Client: The target is Mkk2p from Rhizophagus.

Target sequence: MGLCGEVGNIDKTKIYGVMPYVAPEVLRGKPYTQAADIYSFGMIMYFVATGRQPFGDRAHDHCLALDICKGIRPEFNESEAPRCYISLMKKCWDLDKNDRPNIFEVDELITSFYKSYGGNLFSIENKEIEMQFKEAEEYRKANLTSIENYQINTHPQAIYTSRLLNPFTEDLPKYDDDYNSQCLDQVI

Starting minibinder: MKFLKKLKILKELAGIEPAKEIQEGGKKAAERLIREGSDDMPDKEQMNFLLIFLIELAKAMRKYYQ

Predicted complex (target, then binder):
């Protein structure tokens, strides 16, 4: 599907997109798959939960691309979002694409969140989920000024328009997940 | 961040139009609150619309990858 500006790339050696939303394996030059869209979905969940774009506090350069491929993820206060939401979000942005949920799991869980929090008051699907959403709602309302201050501090070199990323990805380590069983230890 | 700005950013990131009900409902709610002196939609109402957006995105991805 090519979320966040990856659609329409004819040249398979070119990487286009918004760097924080591009899966680590794609940054390393591996093929784009459904798992890469799930990673982008997880970053969209981060934006929904926090009102902040991921990695807005730093330049979107080679160092960020490297950190993403090492498993670095956006920082946030876990009180801003329900634990069930955070759990799904973190699974979506798992470094290992094979550990990410499929889209049916994602759809099912997000629908359950809505039916437990945003739906009819008299037909709440899951009371534990409702409680977690209400707790997060109360935290966000009580800390609105602090949350808004984080939202306005965007690094000048944090770029959220689709662009060619190859200038920042050429020196990334070329690890192949298909060789993990054949590569005993790649730590350098 | 104001709800309508969040919706604009989400549209750009996802490459899909939010359902017309979300766009019109969100605009009407924001316009009402501005007329009544409020700066933005209440937190719970925003989250309700954003969850619907995430469901719509997930369903679009299901349709694409089926």
């Amino acid at each position: 599907m090519g979320l966040c500006g990856e659609v329409g790339n004819i040249d398979k050696t070119k990487i286009y997109g918004v760097m924080p939303y591009v899966a680590p394996e794609v940054l390393r030059g591996k093929p784009y798959t459904q798992a890469a869209d799930i990673y982008s979905f997880g970053m969209i969940m981060y934006f929904v939960a926090t009102g902040r774009q991921p990695f807005g506090d730093r330049a979107h350069d080679h160092c960020l691309a490297l950190d993403i491929c090492k498993g670095i993820r956006p920082e946030f206060n876990e009180s801003e979002a329900p634990r069930c939401y955070i759990s799904l979000m973190k699974k979506c942005w798992d470094l290992d694409k094979n550990d990410r949920p499929n889209i049916f799991e994602v759809d099912e869980l997000i629908t359950s969140f809505y039916k437990s929090y945003g739906g009819n008051l008299f037909s709440i699907e899951n009371k534990e989920i409702e409680m977690q959403f209400k707790e997060a709602e109360e935290y966000r309302k009580a800390n609105l000024t602090s949350i808004e201050n984080y939202q306005i501090n965007t690094h000048p070199q944090a770029i959220y328009t689709s662009r060619l990323l190859n200038p920042f990805t050429e020196d990334l380590p070329k690890y192949d997940d298909d060789y993990n069983s054949q590569c005993l230890d790649q730590v350098i | 961040m104001k709800f309508l700005k969040k919706l604009k950013i989400l549209k750009e990131l996802a490459g899909i139009e939010p359902a017309k009900e979300i766009q019109e409902g969100g605009k009407k709610a924001a316009e009402r609150l501005i007329r009544e002196g409020s700066d933005d939609m209440p937190d719970k109402e925003q989250m309700n619309f954003l969850l619907i957006f995430l469901i719509e995105l997930a369903k679009a991805m299901r349709k694409y990858y089926q």

Consultant: All structures and binding outcomes here are computed predictions, not assay measurements.

Client: What happens if binder isoleucine 55 goes to valine and tyrosine 65 to serine?

Consultant: The pair is predicted to be harmless but no better, so the starting design remains the current lead. Val55 keeps the target's Ile110 but lets go of Thr111 and Tyr114. Ser65 trades tyrosine's packing and its hydrogen bonds to target Met1 and Asp37 for a hydrogen bond to Gln34. The lost contacts appear dispensable here.

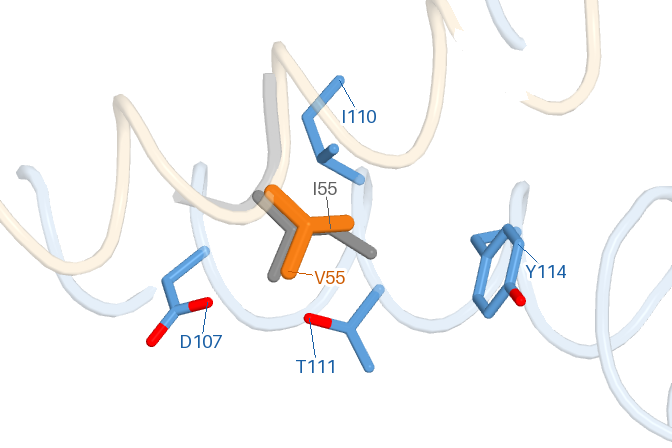
Isoleucine 55 to valine, with the old side chain gray, the new one orange, and target residues including Ile110, Thr111 and Tyr114 blue. Here and below, any dashes link polar atoms that lie close in one sampled model; the text follows the consensus of the predictions, so the two can differ.

Client: And asparagine 48 to glutamine?

Consultant: This is predicted to be neutral and is not kept. Asn48 rests against target Gly118, while the longer glutamine hydrogen-bonds to the backbone of Tyr117, apparently an even trade.

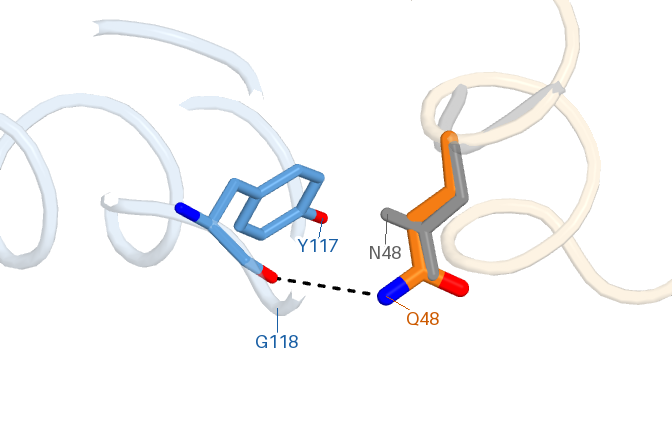
Asparagine 48 to glutamine, beside target Tyr117 and Gly118.

Client: What about phenylalanine 3 to leucine together with asparagine 48 to glutamine?

Consultant: That variant is predicted to be helpful and becomes the current lead. Gln48 makes the same backbone bond that brings no gain alone, which points to Leu3 or the combination. Neither phenylalanine nor leucine at position 3 touches the target steadily, so any effect is probably indirect, perhaps through how the first helix sits. Elsewhere, binder Leu13 gains target Phe47 and binder Ile16 gains Tyr21, although Glu17 approaches the target's like-charged Asp37 and Lys59 loses its salt bridge to Asp107.

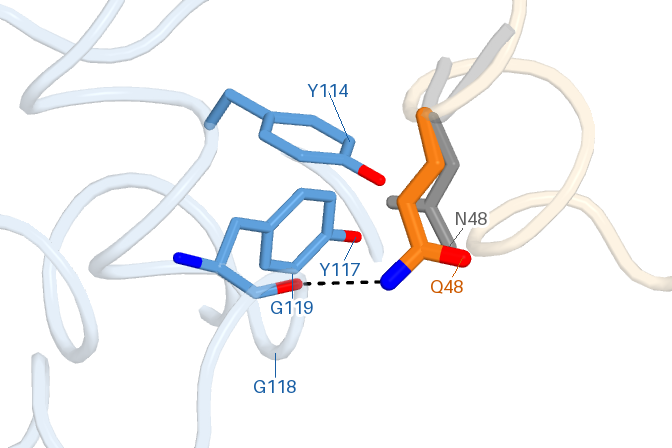
Asparagine 48 to glutamine, with target Tyr114, Tyr117, Gly118 and Gly119.

Client: How do leucine 13 to isoleucine and methionine 61 to tryptophan fare?

Consultant: They are predicted to be harmless, and the current lead stands. Ile13 keeps target Tyr21 and exchanges Phe47 for Ile44. Trp61 adds target Ile38 to methionine's contacts with Asp37, Phe41 and Ile103, so there seems to be room for a large ring.

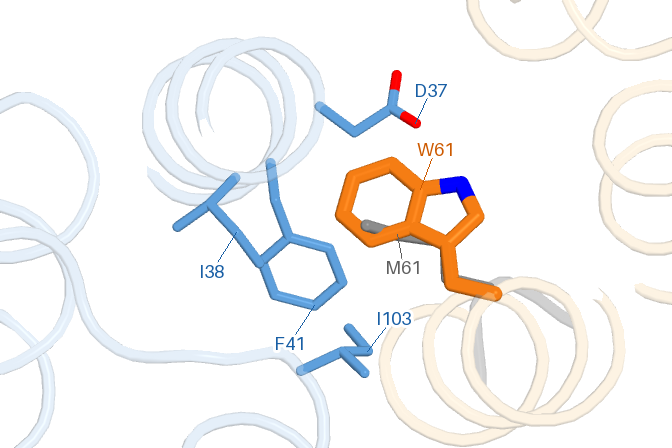
Methionine 61 to tryptophan, among target Asp37, Ile38, Phe41 and Ile103.

Client: Glutamate 17 to lysine, with leucine 51 to valine?

Consultant: No net change is predicted, so neither is adopted. In the binder's loop, Lys17 replaces a like-charge encounter with a salt bridge to target Asp37 and hydrogen-bonds to Ser40. The shorter Val51 keeps target Tyr114 but loses Phe133. A gain and a loss may be cancelling, though this variant cannot separate them.

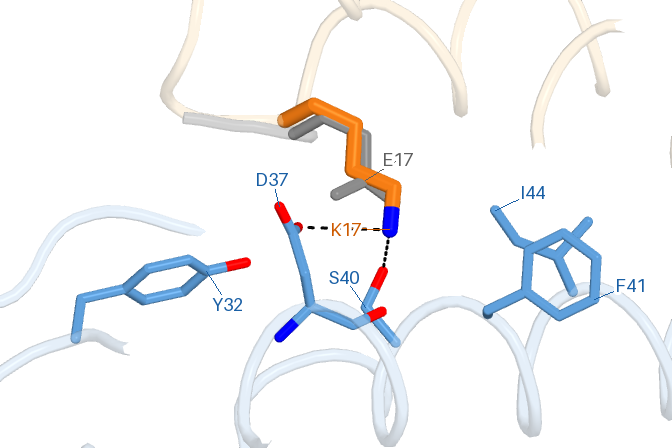
Glutamate 17 to lysine, near target Asp37 and Ser40.

Client: What does leucine 57 to valine do?

Consultant: It is predicted to be harmful, and Leu57 stays. Both side chains touch target Phe41 from the third helix, so that contact does not explain the result. Valine is shorter and less suited to helices, which may disturb the fit. Elsewhere, binder Pro18 loses target Tyr32 and Asp37, although other contacts form.

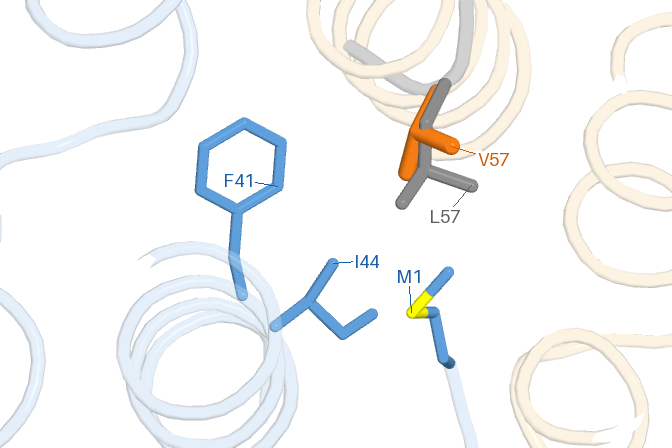
Leucine 57 to valine, with target Met1, Phe41 and Ile44.

Client: And glutamate 17 to phenylalanine?

Consultant: This mutation is predicted to be helpful, and it joins Leu3 and Gln48 in the current lead. Glutamate holds a negative charge near target Asp37, whereas the uncharged ring lies against Asp37, Ser40 and Ile44. Relief of repulsion is a likely reason, and the new packing may contribute.

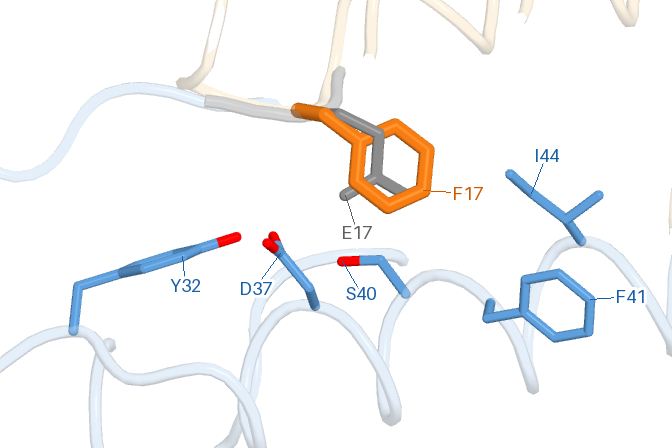
Glutamate 17 to phenylalanine, beside target Asp37, Ser40 and Ile44.

Client: Suppose phenylalanine 17 goes to lysine and leucine 54 to methionine.

Consultant: Together they are predicted to be harmless, without displacing the current lead. Lys17 swaps the ring's packing for a salt bridge to target Asp37 and a hydrogen bond to Ser40. Met54 retains target Phe41, Met45, Val48 and Tyr85 but loses Ile110. This suggests that avoiding a negative charge at 17 matters more than having a ring.

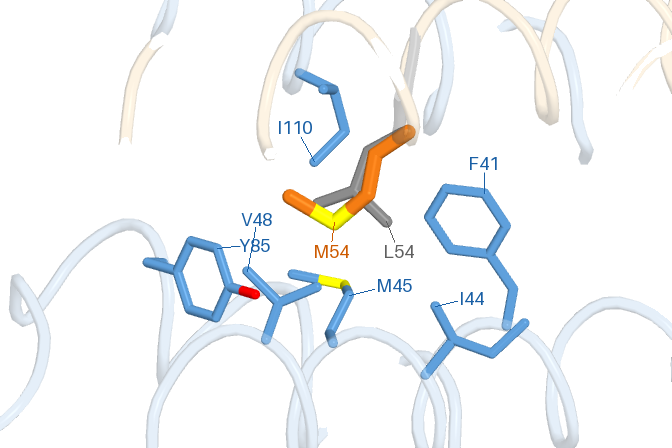
Leucine 54 to methionine, among target Phe41, Met45, Val48, Tyr85 and Ile110.

Client: What about the binder's methionine 1 to glutamate?

Consultant: The prediction is neutral, so methionine remains. It lies against target Phe47 and bonds through its backbone to Gln151, while glutamate only grazes Gly51 and Gln151. This end of the chain probably contributes little.

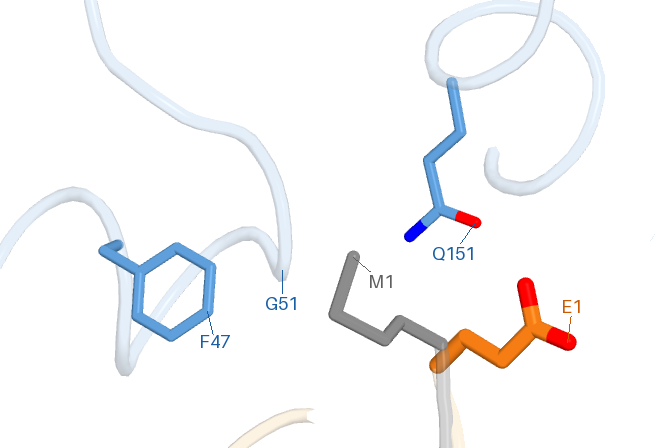
Methionine 1 to glutamate, near target Phe47, Gly51 and Gln151.

Client: Isoleucine 16 to tryptophan?

Consultant: It is predicted to be harmless, but is not carried forward. Ile16, in the first helix, touches target Tyr21, and the bulkier tryptophan meets Val18 and Ser162 instead. The extra size seems merely to relocate the packing.

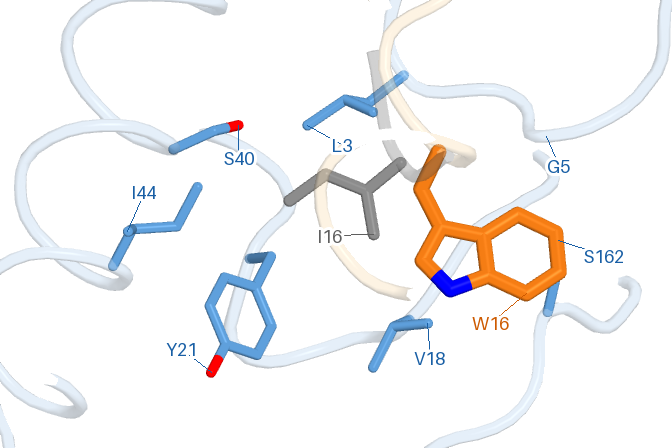
Isoleucine 16 to tryptophan, with target Val18, Tyr21 and Ser162.

Client: How about isoleucine 16 to phenylalanine plus isoleucine 52 to phenylalanine?

Consultant: Predicted binding is about the same, leaving the current lead in place. Phe16 leaves target Tyr21 for the target's Leu3 and Val18, and Phe52 rests on Tyr114 just as isoleucine does. Rings fit at both positions without evident advantage.

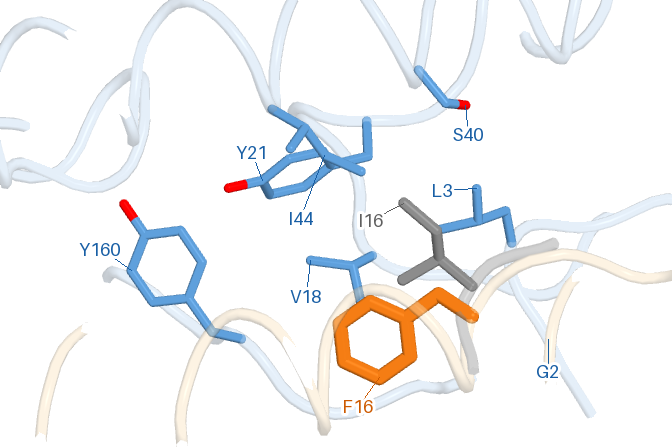
Isoleucine 16 to phenylalanine, near target Leu3, Val18 and Tyr21.

Client: And methionine 61 to phenylalanine?

Consultant: This variant is predicted to be neutral, and Met61 stays. Like tryptophan, phenylalanine reaches target Ile38 while keeping Asp37, Phe41 and Ile103. An added contact need not strengthen predicted binding.

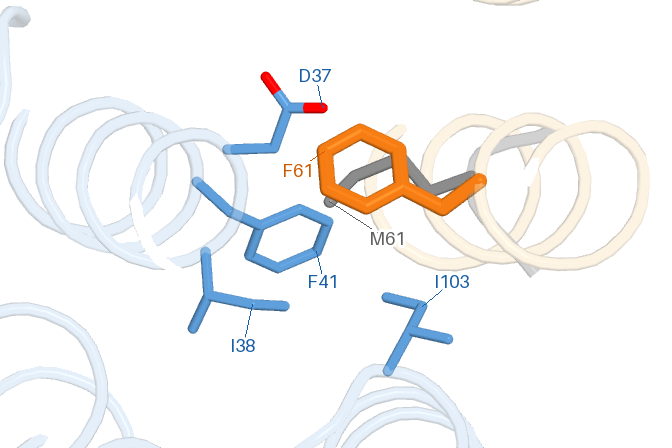
Methionine 61 to phenylalanine, among target Asp37, Ile38, Phe41 and Ile103.

Client: What comes of isoleucine 55 to leucine?

Consultant: The swap is predicted to be harmless and is not retained. Leucine holds on to target Ile110 and Thr111 but loses Tyr114. Binder Leu51 and Ile52 also cover that tyrosine, which may be why the loss is tolerated.

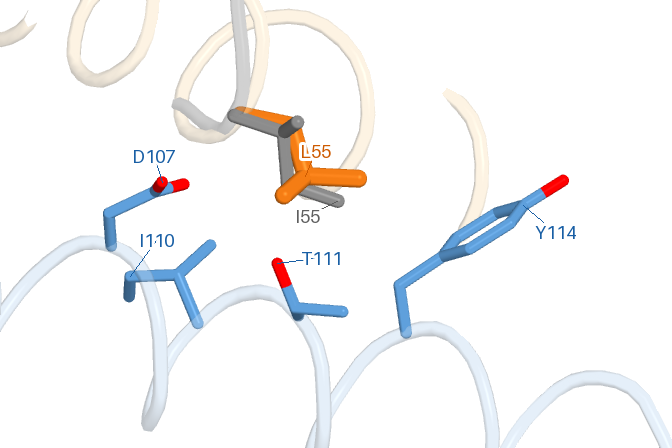
Isoleucine 55 to leucine, beside target Ile110, Thr111 and Tyr114.

Client: Glutamine 48 to isoleucine, with tyrosine 65 to asparagine?

Consultant: These are predicted to make little difference, so the current lead holds. Ile48 gives up the backbone hydrogen bond to target Tyr117 but nestles against Tyr114, Tyr117 and Gly118. Asn65 loses target Asp37 and hydrogen-bonds to Gln34. Neither original hydrogen bond looks essential.

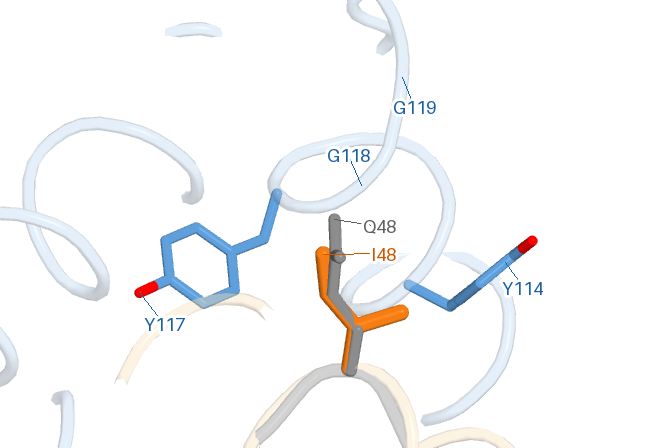
Glutamine 48 to isoleucine, with target Tyr114, Tyr117 and Gly118.

Client: What if aspartate 43 goes to asparagine and lysine 44 to histidine?

Consultant: A neutral result is predicted, and both are set aside. Asp43 forms a salt bridge with target Arg140 but also sits near the negative Glu137. Asn43 hydrogen-bonds to Glu137 instead, plausibly shedding an attraction and a repulsion together. His44 leans on target Tyr117 as lysine does.

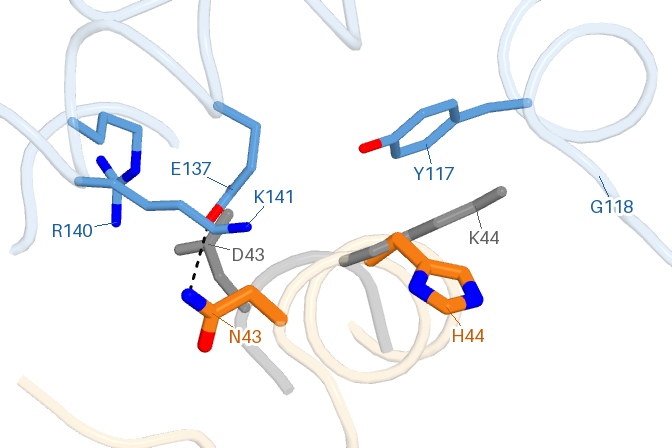
Aspartate 43 to asparagine and lysine 44 to histidine, near target Tyr117, Glu137 and Arg140.

Client: And leucine 10 to histidine with methionine 61 to serine?

Consultant: The pair is predicted to be harmless, with no change of current lead. His10 loses leucine's hold on target Phe47 and Val48, and Ser61 keeps only Ile103. The binder's first residues rearrange, with Met1 meeting target Arg140 and Lys2 meeting Glu148. That might compensate, but the contacts do not really explain why so much lost packing is tolerated.

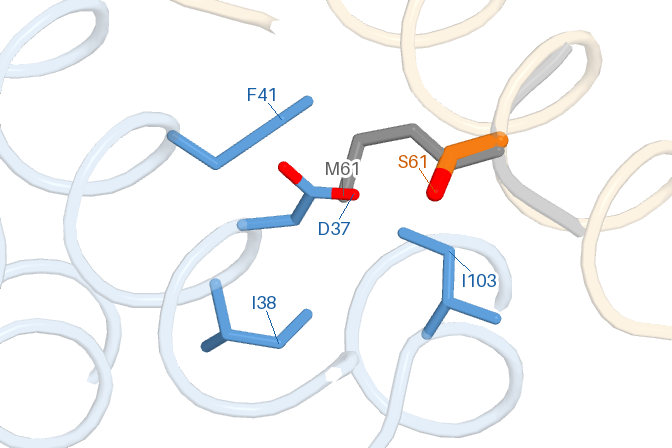
Methionine 61 to serine, with target Asp37, Phe41 and Ile103.

Client: Lysine 44 to glutamate?

Consultant: Reversing this charge is predicted to be neutral, and lysine is kept. Glu44 still touches target Tyr117 but comes near the like-charged Glu137, while binder Met47 regains target Phe133. Charge seems to matter less here than at position 17.

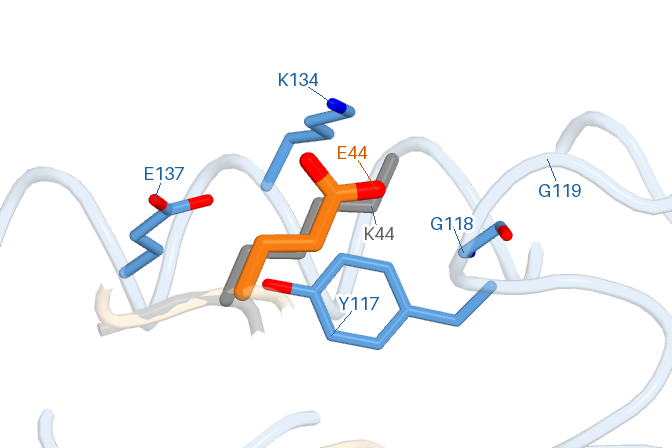
Lysine 44 to glutamate, beside target Tyr117 and Glu137.

Client: What about phenylalanine 17 to arginine and lysine 44 to tyrosine?

Consultant: They are predicted to be harmless, though no improvement. In place of the ring's packing, Arg17 forms a salt bridge with target Asp37 and a hydrogen bond to Ser40, much as lysine does. Tyr44 preserves the contact with target Tyr117. Again, a positive side chain appears able to stand in for Phe17.

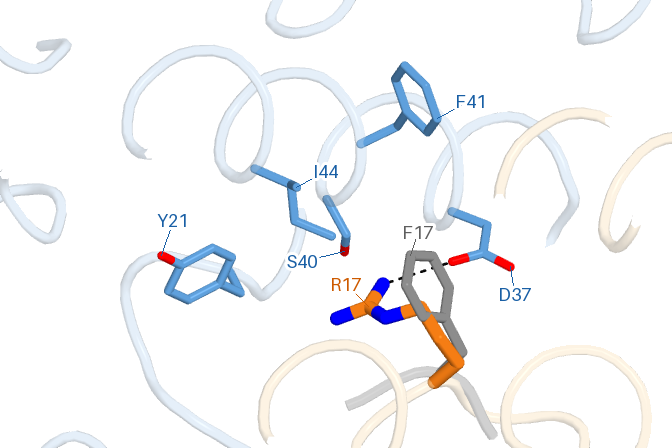
Phenylalanine 17 to arginine, near target Asp37, Ser40 and Ile44.

Client: Which design is best overall?

Consultant: It is the current lead, carrying phenylalanine 3 to leucine, glutamate 17 to phenylalanine and asparagine 48 to glutamine. It is predicted to be far better than the start, and its interface is modelled with confidence.

Final sequence: MKLLKKLKILKELAGIFPAKEIQEGGKKAAERLIREGSDDMPDKEQMQFLLIFLIELAKAMRKYYQ

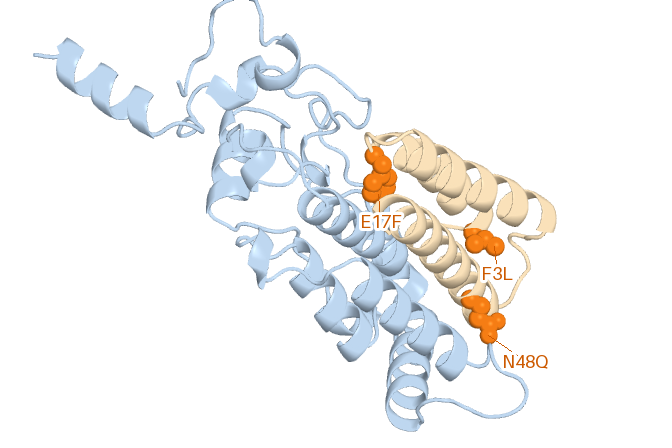
The final complex, with the target pale blue, the binder pale orange and side chains that differ from the start as orange spheres.

Client: So what does this target want from a binder?

Consultant: The predictions favor a hydrophobic face on the third helix. Binder Leu54, Leu57 and Ala58 gather around target Phe41, while Leu51, Ile52 and Ile55 cover Tyr114. Binder Arg62 adds a salt bridge to target Asp107, though no variant tests it. On the first helix, nonpolar Ile9 and Leu13 meet target Phe47.

At binder position 17, the predictions favor phenylalanine against target Asp37, Ser40 and Ile44, with lysine or arginine comparable in paired variants. They also favor Leu3 together with Gln48, for reasons the contacts leave unclear. They disfavor glutamate at 17 and valine in place of Leu57. Positions 1, 16, 44, 61 and 65 accept varied side chains, and larger rings at 16, 52 or 61 bring no predicted gain.